Client: The target is the Ac29-like protein from Alphabaculovirus: MPIVYGDNSNSSKSDLVKRSKDDSLRNKLNQILQAKKQLSIQMQHWERIKRITKDPKEVADIEQKLTKLRMDFLKFGSENF

The starting minibinder is: MKKITKDEIEELIEETIEFIRDLYEWLRENPSPELAELVAEYVGPSVVIIVELIENAKKKKKKS

Modelled complex:
């Protein structure tokens, strides 16, 4: 049975706090990127529907939805930081 | 119900470009391969979307 003596390193508190902040920020960025991937799936969905849509009024409505999704994508990033 | 104006699109693009600059400055202060990858995953699609928004705004200026 190995006995592990804790090597009590005298790491400065500021270094430990900085690593904790970096980890929290990295987790937040990952969450933002996952939400953005879901928006990207919606954009691809409407782009596919647009390609098969023949009615010009329906195409214009789909384009407006795509523009909103594109803006939401950018707003999600800038507002959540 | 809400109409998106050209001015709103341009303002958001400018804000996004400033944010991208802030991300690279943050990465420069905290160099990490993991952070660089996350920043690139955001920046790449954002640039593509900015280009798409600009091109769509040009299409709405119909020339007869």

Consultant: Every structure and binding outcome here is a computational prediction, with nothing measured.

Client: For the first step, say whether L12G raises predicted binding.

Consultant: It does, so it is carried forward. Leu12, in the binder's first helix, lies against the target's Met71, Leu74 and Lys75, which glycine hardly reaches. However, the binder's Ile50 and Leu53 gain contact with target Leu74, while its Leu38 loses target Leu33. Removing the side chain may let the helices settle closer around Leu74.

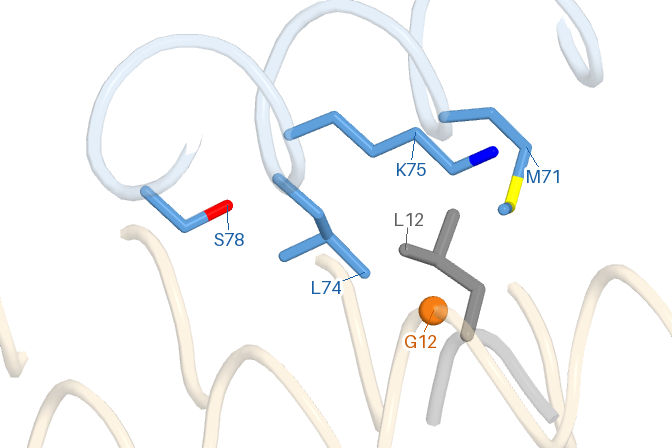
L12G beside target Met71, Leu74, Lys75 and Ser78, with the old side chain gray, the new one orange and target residues blue. In every panel, a dashed line is a polar contact in that particular model; some don't hold up in repeat predictions, and the text doesn't count them.

Client: Would V39L be a step backward for this binder?

Consultant: Yes, predicted binding worsens, and valine stays. In the binder's second helix, both side chains only graze target Leu29. The contacts don't explain the loss.

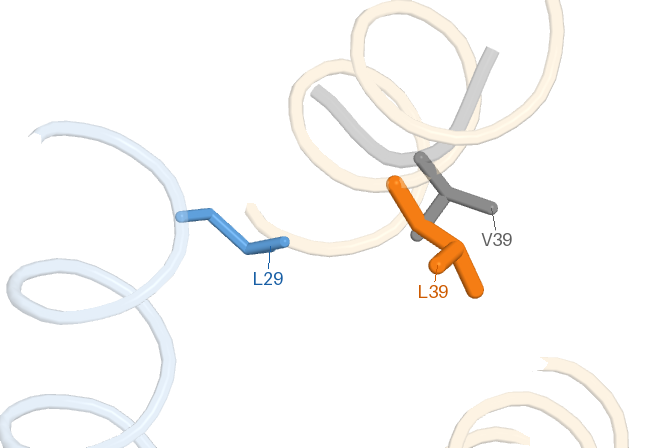
V39L near target Leu29.

Client: Would I50L disrupt binding to the target?

Consultant: Yes, modelled binding suffers, so isoleucine remains. Both isomers rest against target Leu74 from the second helix. With the same size and partner, the difference may lie in how their branching fits.

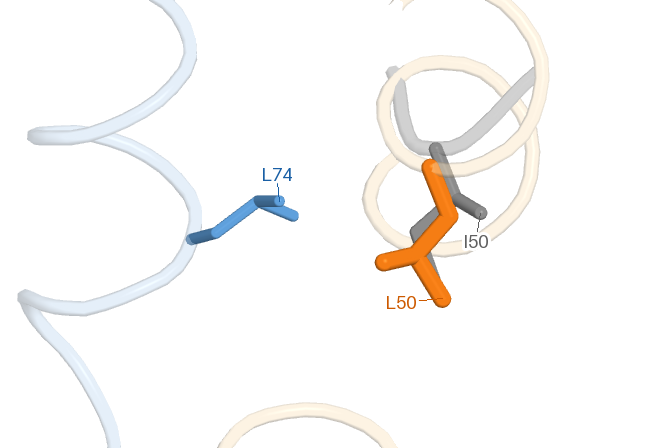
I50L beside target Leu74.

Client: Does Y42F disrupt the binder's association with the target?

Consultant: No, predicted association is about the same, and tyrosine is kept. From the second helix, Tyr42 meets target Leu29, Ile32, Lys36 and Gly77. Phenylalanine retains only Ile32 and Lys36, while binder Thr16 gains a hydrogen bond to target Leu74's backbone. The hydroxyl appears dispensable.

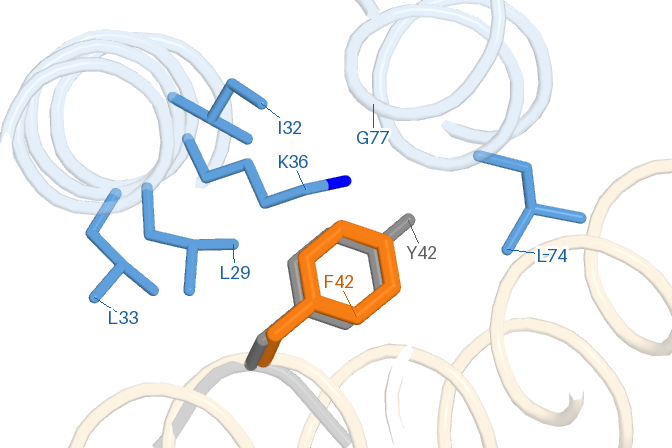
Y42F among target Leu29, Ile32, Leu33, Lys36, Leu74 and Gly77.

Client: Is the L53E variant a poorer binder than the best design so far?

Consultant: Yes, it is predicted to be poorer, and is dropped. Leu53, in the second helix, nestles against target Arg70, Met71 and Leu74. The variant has no reliable modelled placement, so its contacts are unknown. Burying a charge beside methionine and leucine is plausibly costly, even with arginine nearby.

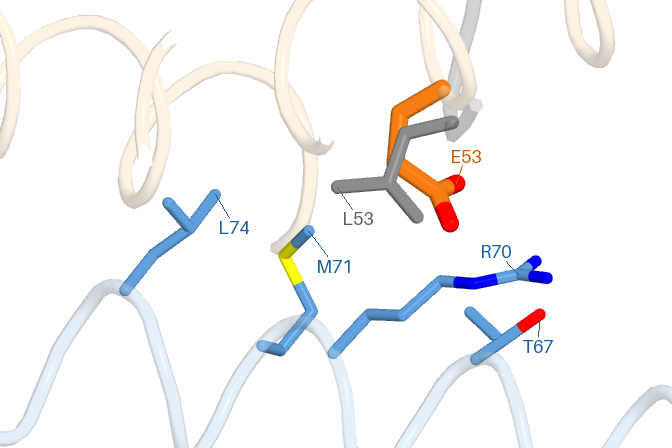
L53E with target Thr67, Arg70, Met71 and Leu74.

Client: Could you estimate whether I4Y strengthens, weakens or preserves binding?

Consultant: It preserves it, by this prediction, and isn't adopted. Ile4, in the binder's opening loop, touches target Thr67, Lys68 and Met71. Tyrosine trades Thr67 for Lys75 and hydrogen-bonds to target Asp72. That bond may merely replace one with water.

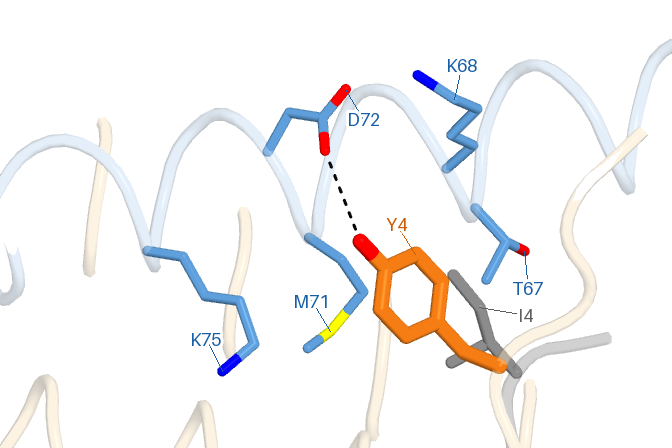
I4Y near target Thr67, Lys68, Met71, Asp72 and Lys75.

Client: Say whether I13E raises binding.

Consultant: It doesn't; it lowers predicted binding sharply and is discarded. Ile13, in the first helix, only brushes target Leu74, and the glutamate variant cannot be placed with confidence. Isoleucine may support the binder's own hydrophobic core, where a charge would fit badly.

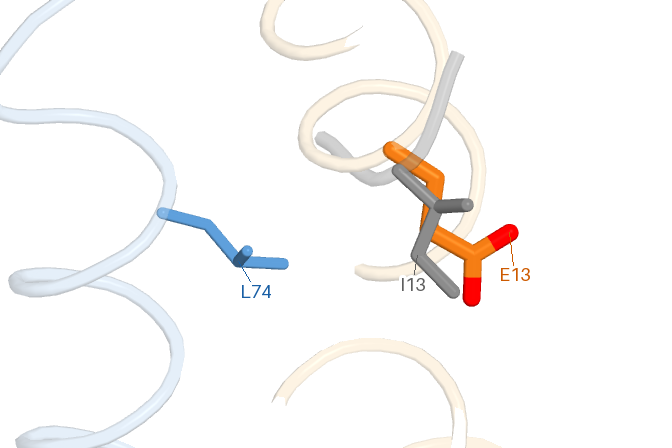
I13E near target Leu74.

Client: Would K2N be a step backward?

Consultant: No, it is a predicted step forward and joins L12G in the best design so far. Neither residue makes lasting target contact from the opening loop. Elsewhere, binder Asn30 gains target Asp22 and binder Tyr42 loses target Ile32, but these distant shifts offer no clear explanation.

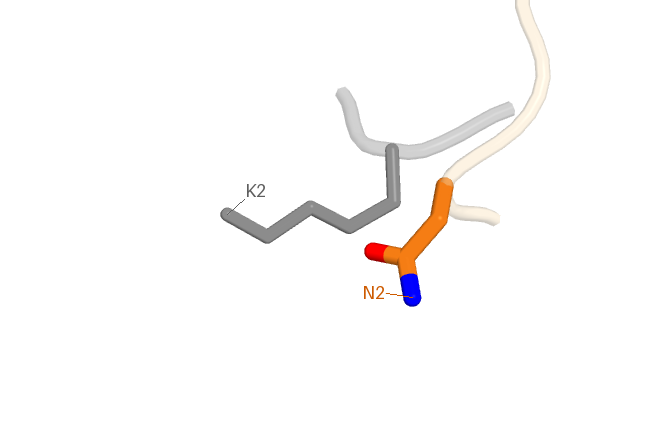
K2N, with no target residue close enough to draw.

Client: Would E52G disrupt binding?

Consultant: Yes, severely in the model, so glutamate stays. Glu52, in the second helix, lies along target Arg70 and forms a salt bridge with it, despite the like charge of target Glu47 nearby. Glycine holds no steady contact, and binder Leu38 and Tyr42 lose target Arg26 and Leu33, respectively. Losing the bridge probably matters, though glycine may also loosen the helix.

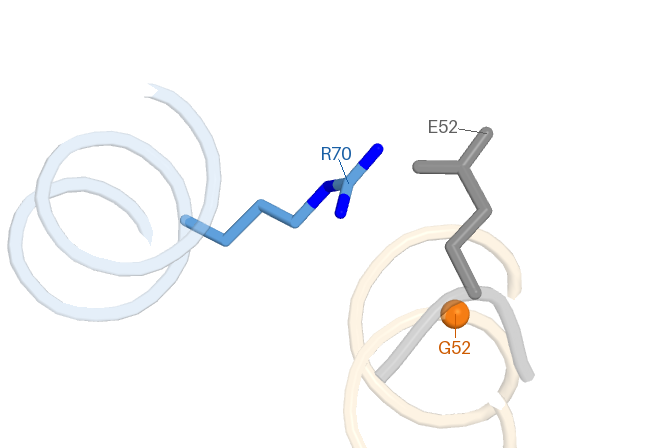
E52G beside target Arg70.

Client: Does F19I disrupt association with the target?

Consultant: No, predicted association improves, and the replacement is carried forward. Phe19, in the first helix, touches target Gly77, Ser78 and Phe81; isoleucine keeps the last two. The binder's Leu23 and Tyr42 now also reach Phe81, although Tyr42 gives up Gly77. A smaller hydrophobic side chain may let its neighbors gather around that target ring.

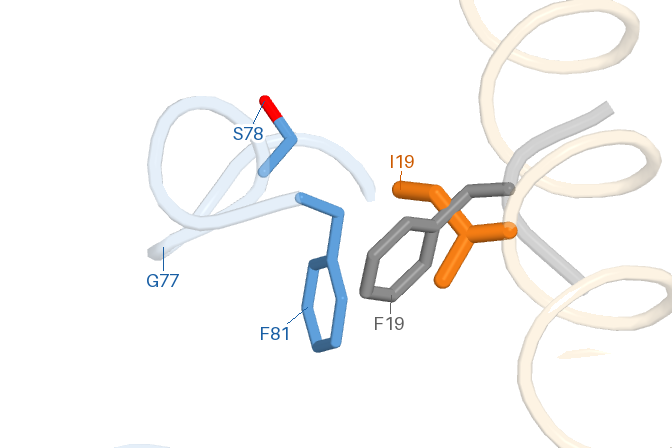
F19I beside target Gly77, Ser78 and Phe81.

Client: Is the G12Y variant a poorer binder than the best design so far?

Consultant: Yes, far poorer by prediction, so glycine remains. Tyrosine restores the contacts leucine had with target Met71, Leu74 and Lys75. Since both larger residues fare worse than glycine, bulk here probably props the helices apart, even while touching more of the target.

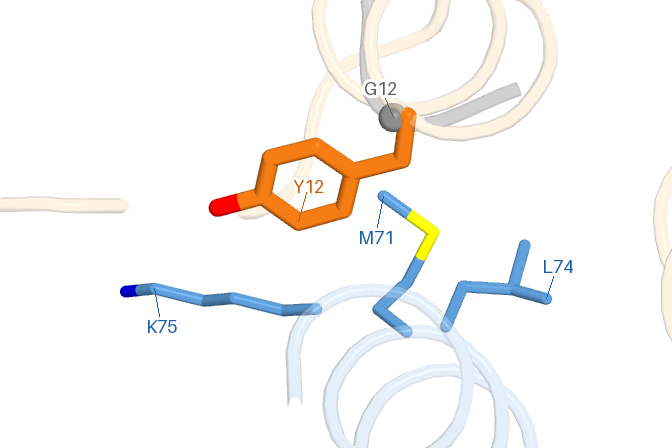
G12Y against target Met71, Leu74 and Lys75.

Client: What is your estimate for T16N: stronger, weaker or preserved binding?

Consultant: Much weaker, by this estimate, and it is set aside. Thr16, in the first helix, sits against target Leu74. Asparagine keeps that contact and adds a hydrogen bond to Leu74's backbone. The bond may not repay burying a more polar group and losing threonine's methyl.

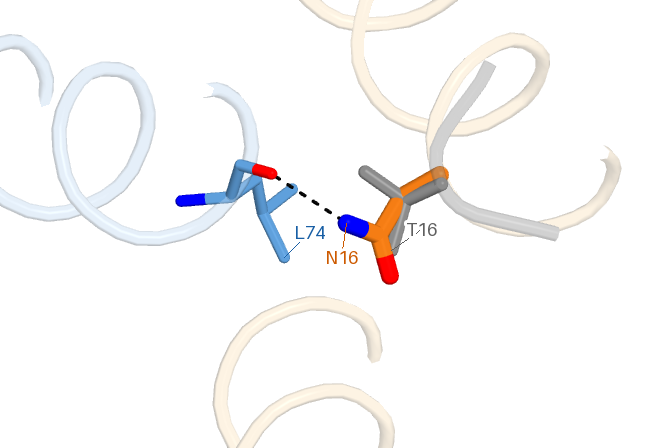
T16N beside target Leu74.

Client: Say whether K3L raises binding.

Consultant: It doesn't; predicted binding is flat, and lysine stays. Both side chains touch target Gln64 from the opening loop, suggesting that this contact needs no charge.

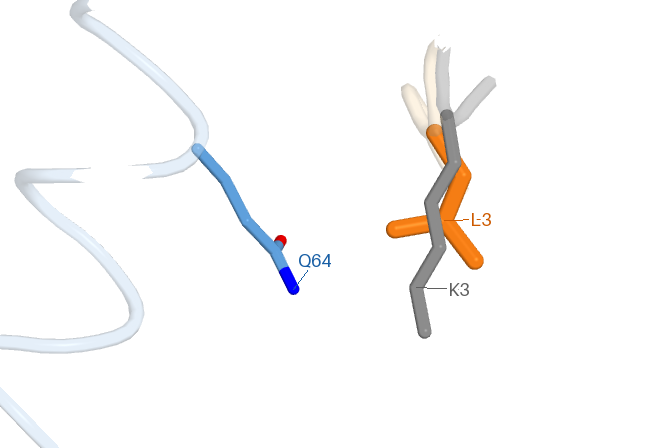
K3L beside target Gln64.

Client: Would P45E be a step backward?

Consultant: Yes, a large one in the prediction, so proline is retained. Pro45, in the second helix, rests on target Phe73, as does glutamate. Binder Ser46 gains a hydrogen bond to target Lys36, while binder Trp26 loses target Arg26. Proline's compact, nonpolar ring probably suits the aromatic surface better than a carboxylate, and may also shape the helix.

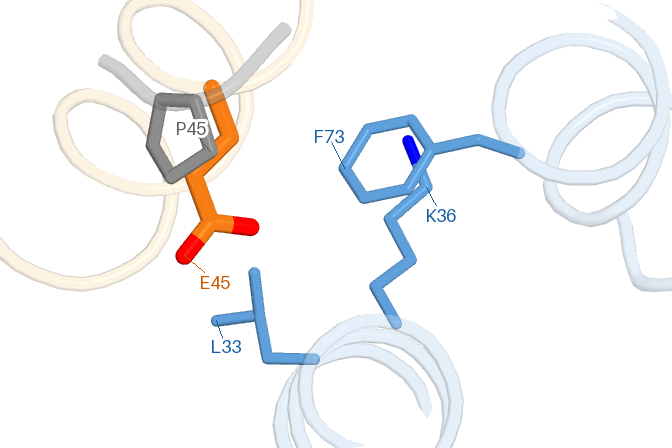
P45E with target Leu33, Lys36 and Phe73.

Client: Would I49V disrupt binding?

Consultant: No, modelled binding looks undisturbed, though isoleucine is kept. From the second helix, Ile49 touches target Met43, Arg70, Phe73 and Leu74. Valine, one carbon smaller, loses only Met43, so that contact seems to contribute little.

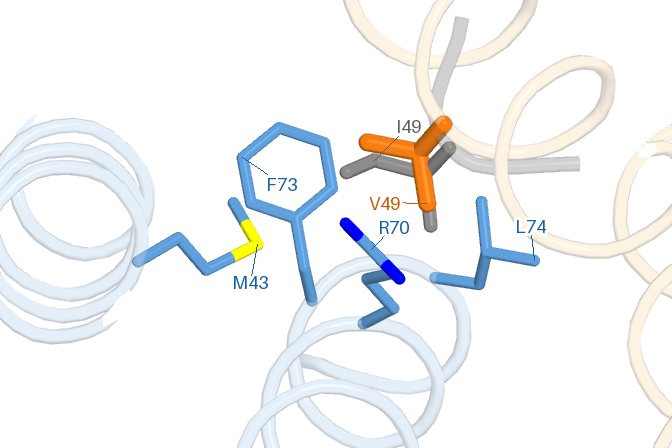
I49V among target Met43, Arg70, Phe73 and Leu74.

Client: Does M1E disrupt association?

Consultant: No, predicted association is essentially unaffected, and methionine stays. Neither residue steadily touches the target from the tip of the chain, which probably explains the tolerance for charge.

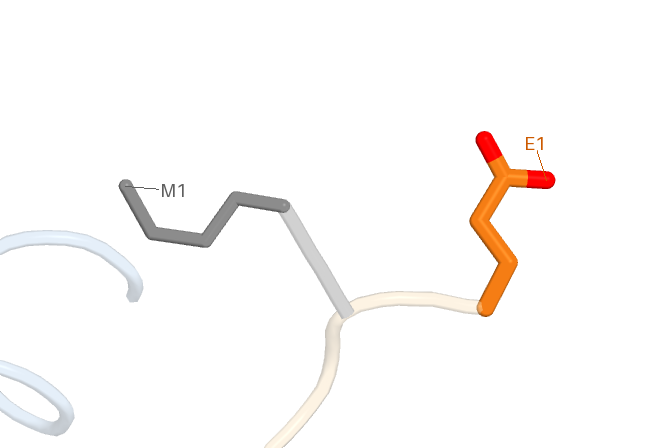
M1E, with the old binder overlaid on the new pose and no target residue close enough to draw.

Client: Is the S46K variant a poorer binder than the best design so far?

Consultant: Yes, it is predicted to be much poorer, so serine remains. Ser46, in the second helix, only skims target Lys36, Phe73 and Leu74. Lysine presses against Leu74 and hydrogen-bonds to the backbone of target Leu74 and Phe76, while binder Trp26 and Tyr42 change partners. A long, charged side chain probably crowds this spot, and target Lys36 may repel it.

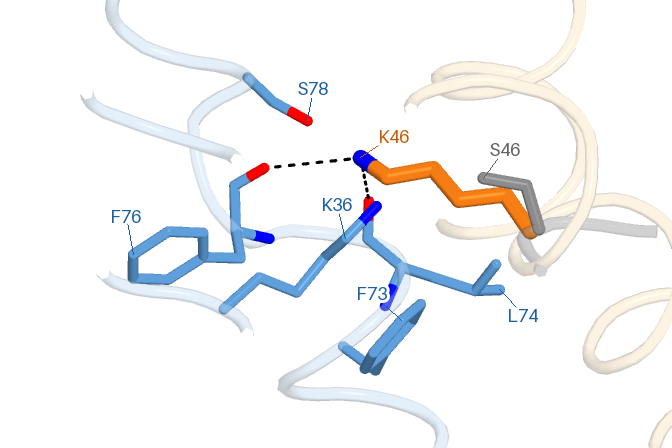
S46K with target Lys36, Phe73, Leu74, Phe76 and Ser78.

Client: Would you estimate that E41M strengthens, weakens or preserves binding?

Consultant: It preserves predicted binding and isn't taken up. Both residues lean on target Leu33 from the second helix. Binder Tyr42 gains target Ile32 while binder Trp26 loses target Arg26. Glutamate's carbon stem may already supply what this contact needs.

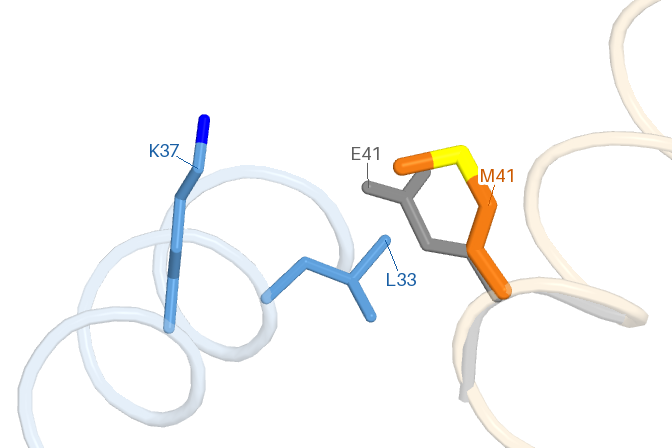
E41M near target Leu33 and Lys37.

Client: Which design is best overall?

Consultant: The one carrying K2N+L12G+F19I, predicted to bind far better than the start, with a confidently modelled interface: MNKITKDEIEEGIEETIEIIRDLYEWLRENPSPELAELVAEYVGPSVVIIVELIENAKKKKKKS

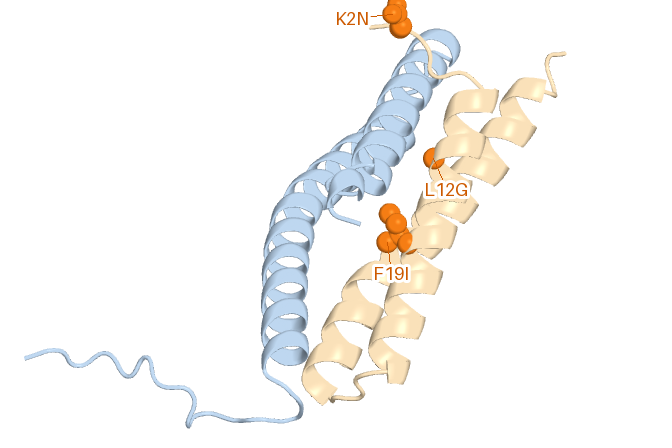
The whole final complex, with the target pale blue, the binder pale orange and side chains that differ from the start as orange spheres.

Client: What does this target want from a binder?

Consultant: The predictions favor close, largely nonpolar coverage of its Met71, Phe73 and Leu74, supplied by the binder's Ile9, Thr16, Pro45, Ile49, Ile50 and Leu53. Valine also serves at 49, but leucine is worse at 50. Binder Glu52 adds a salt bridge to target Arg70.

Around target Phe81, they favor isoleucine over phenylalanine at binder position 19, alongside Leu23 and Tyr42, where phenylalanine was also tolerated. Binder Trp26 and Leu38 cover the target's stretch from Leu25 to Leu33, though neither is tested by replacement. Positions 1, 3, 4 and 41 accept the alternatives tried, and asparagine is favored at 2 for unclear reasons.

The predictions disfavor bulk at binder position 12, leucine at 39, asparagine at 16, lysine at 46, glycine at 52 and glutamate at 13, 45 or 53. Here they favor leaving room for a close fit over adding contacts or hydrogen bonds.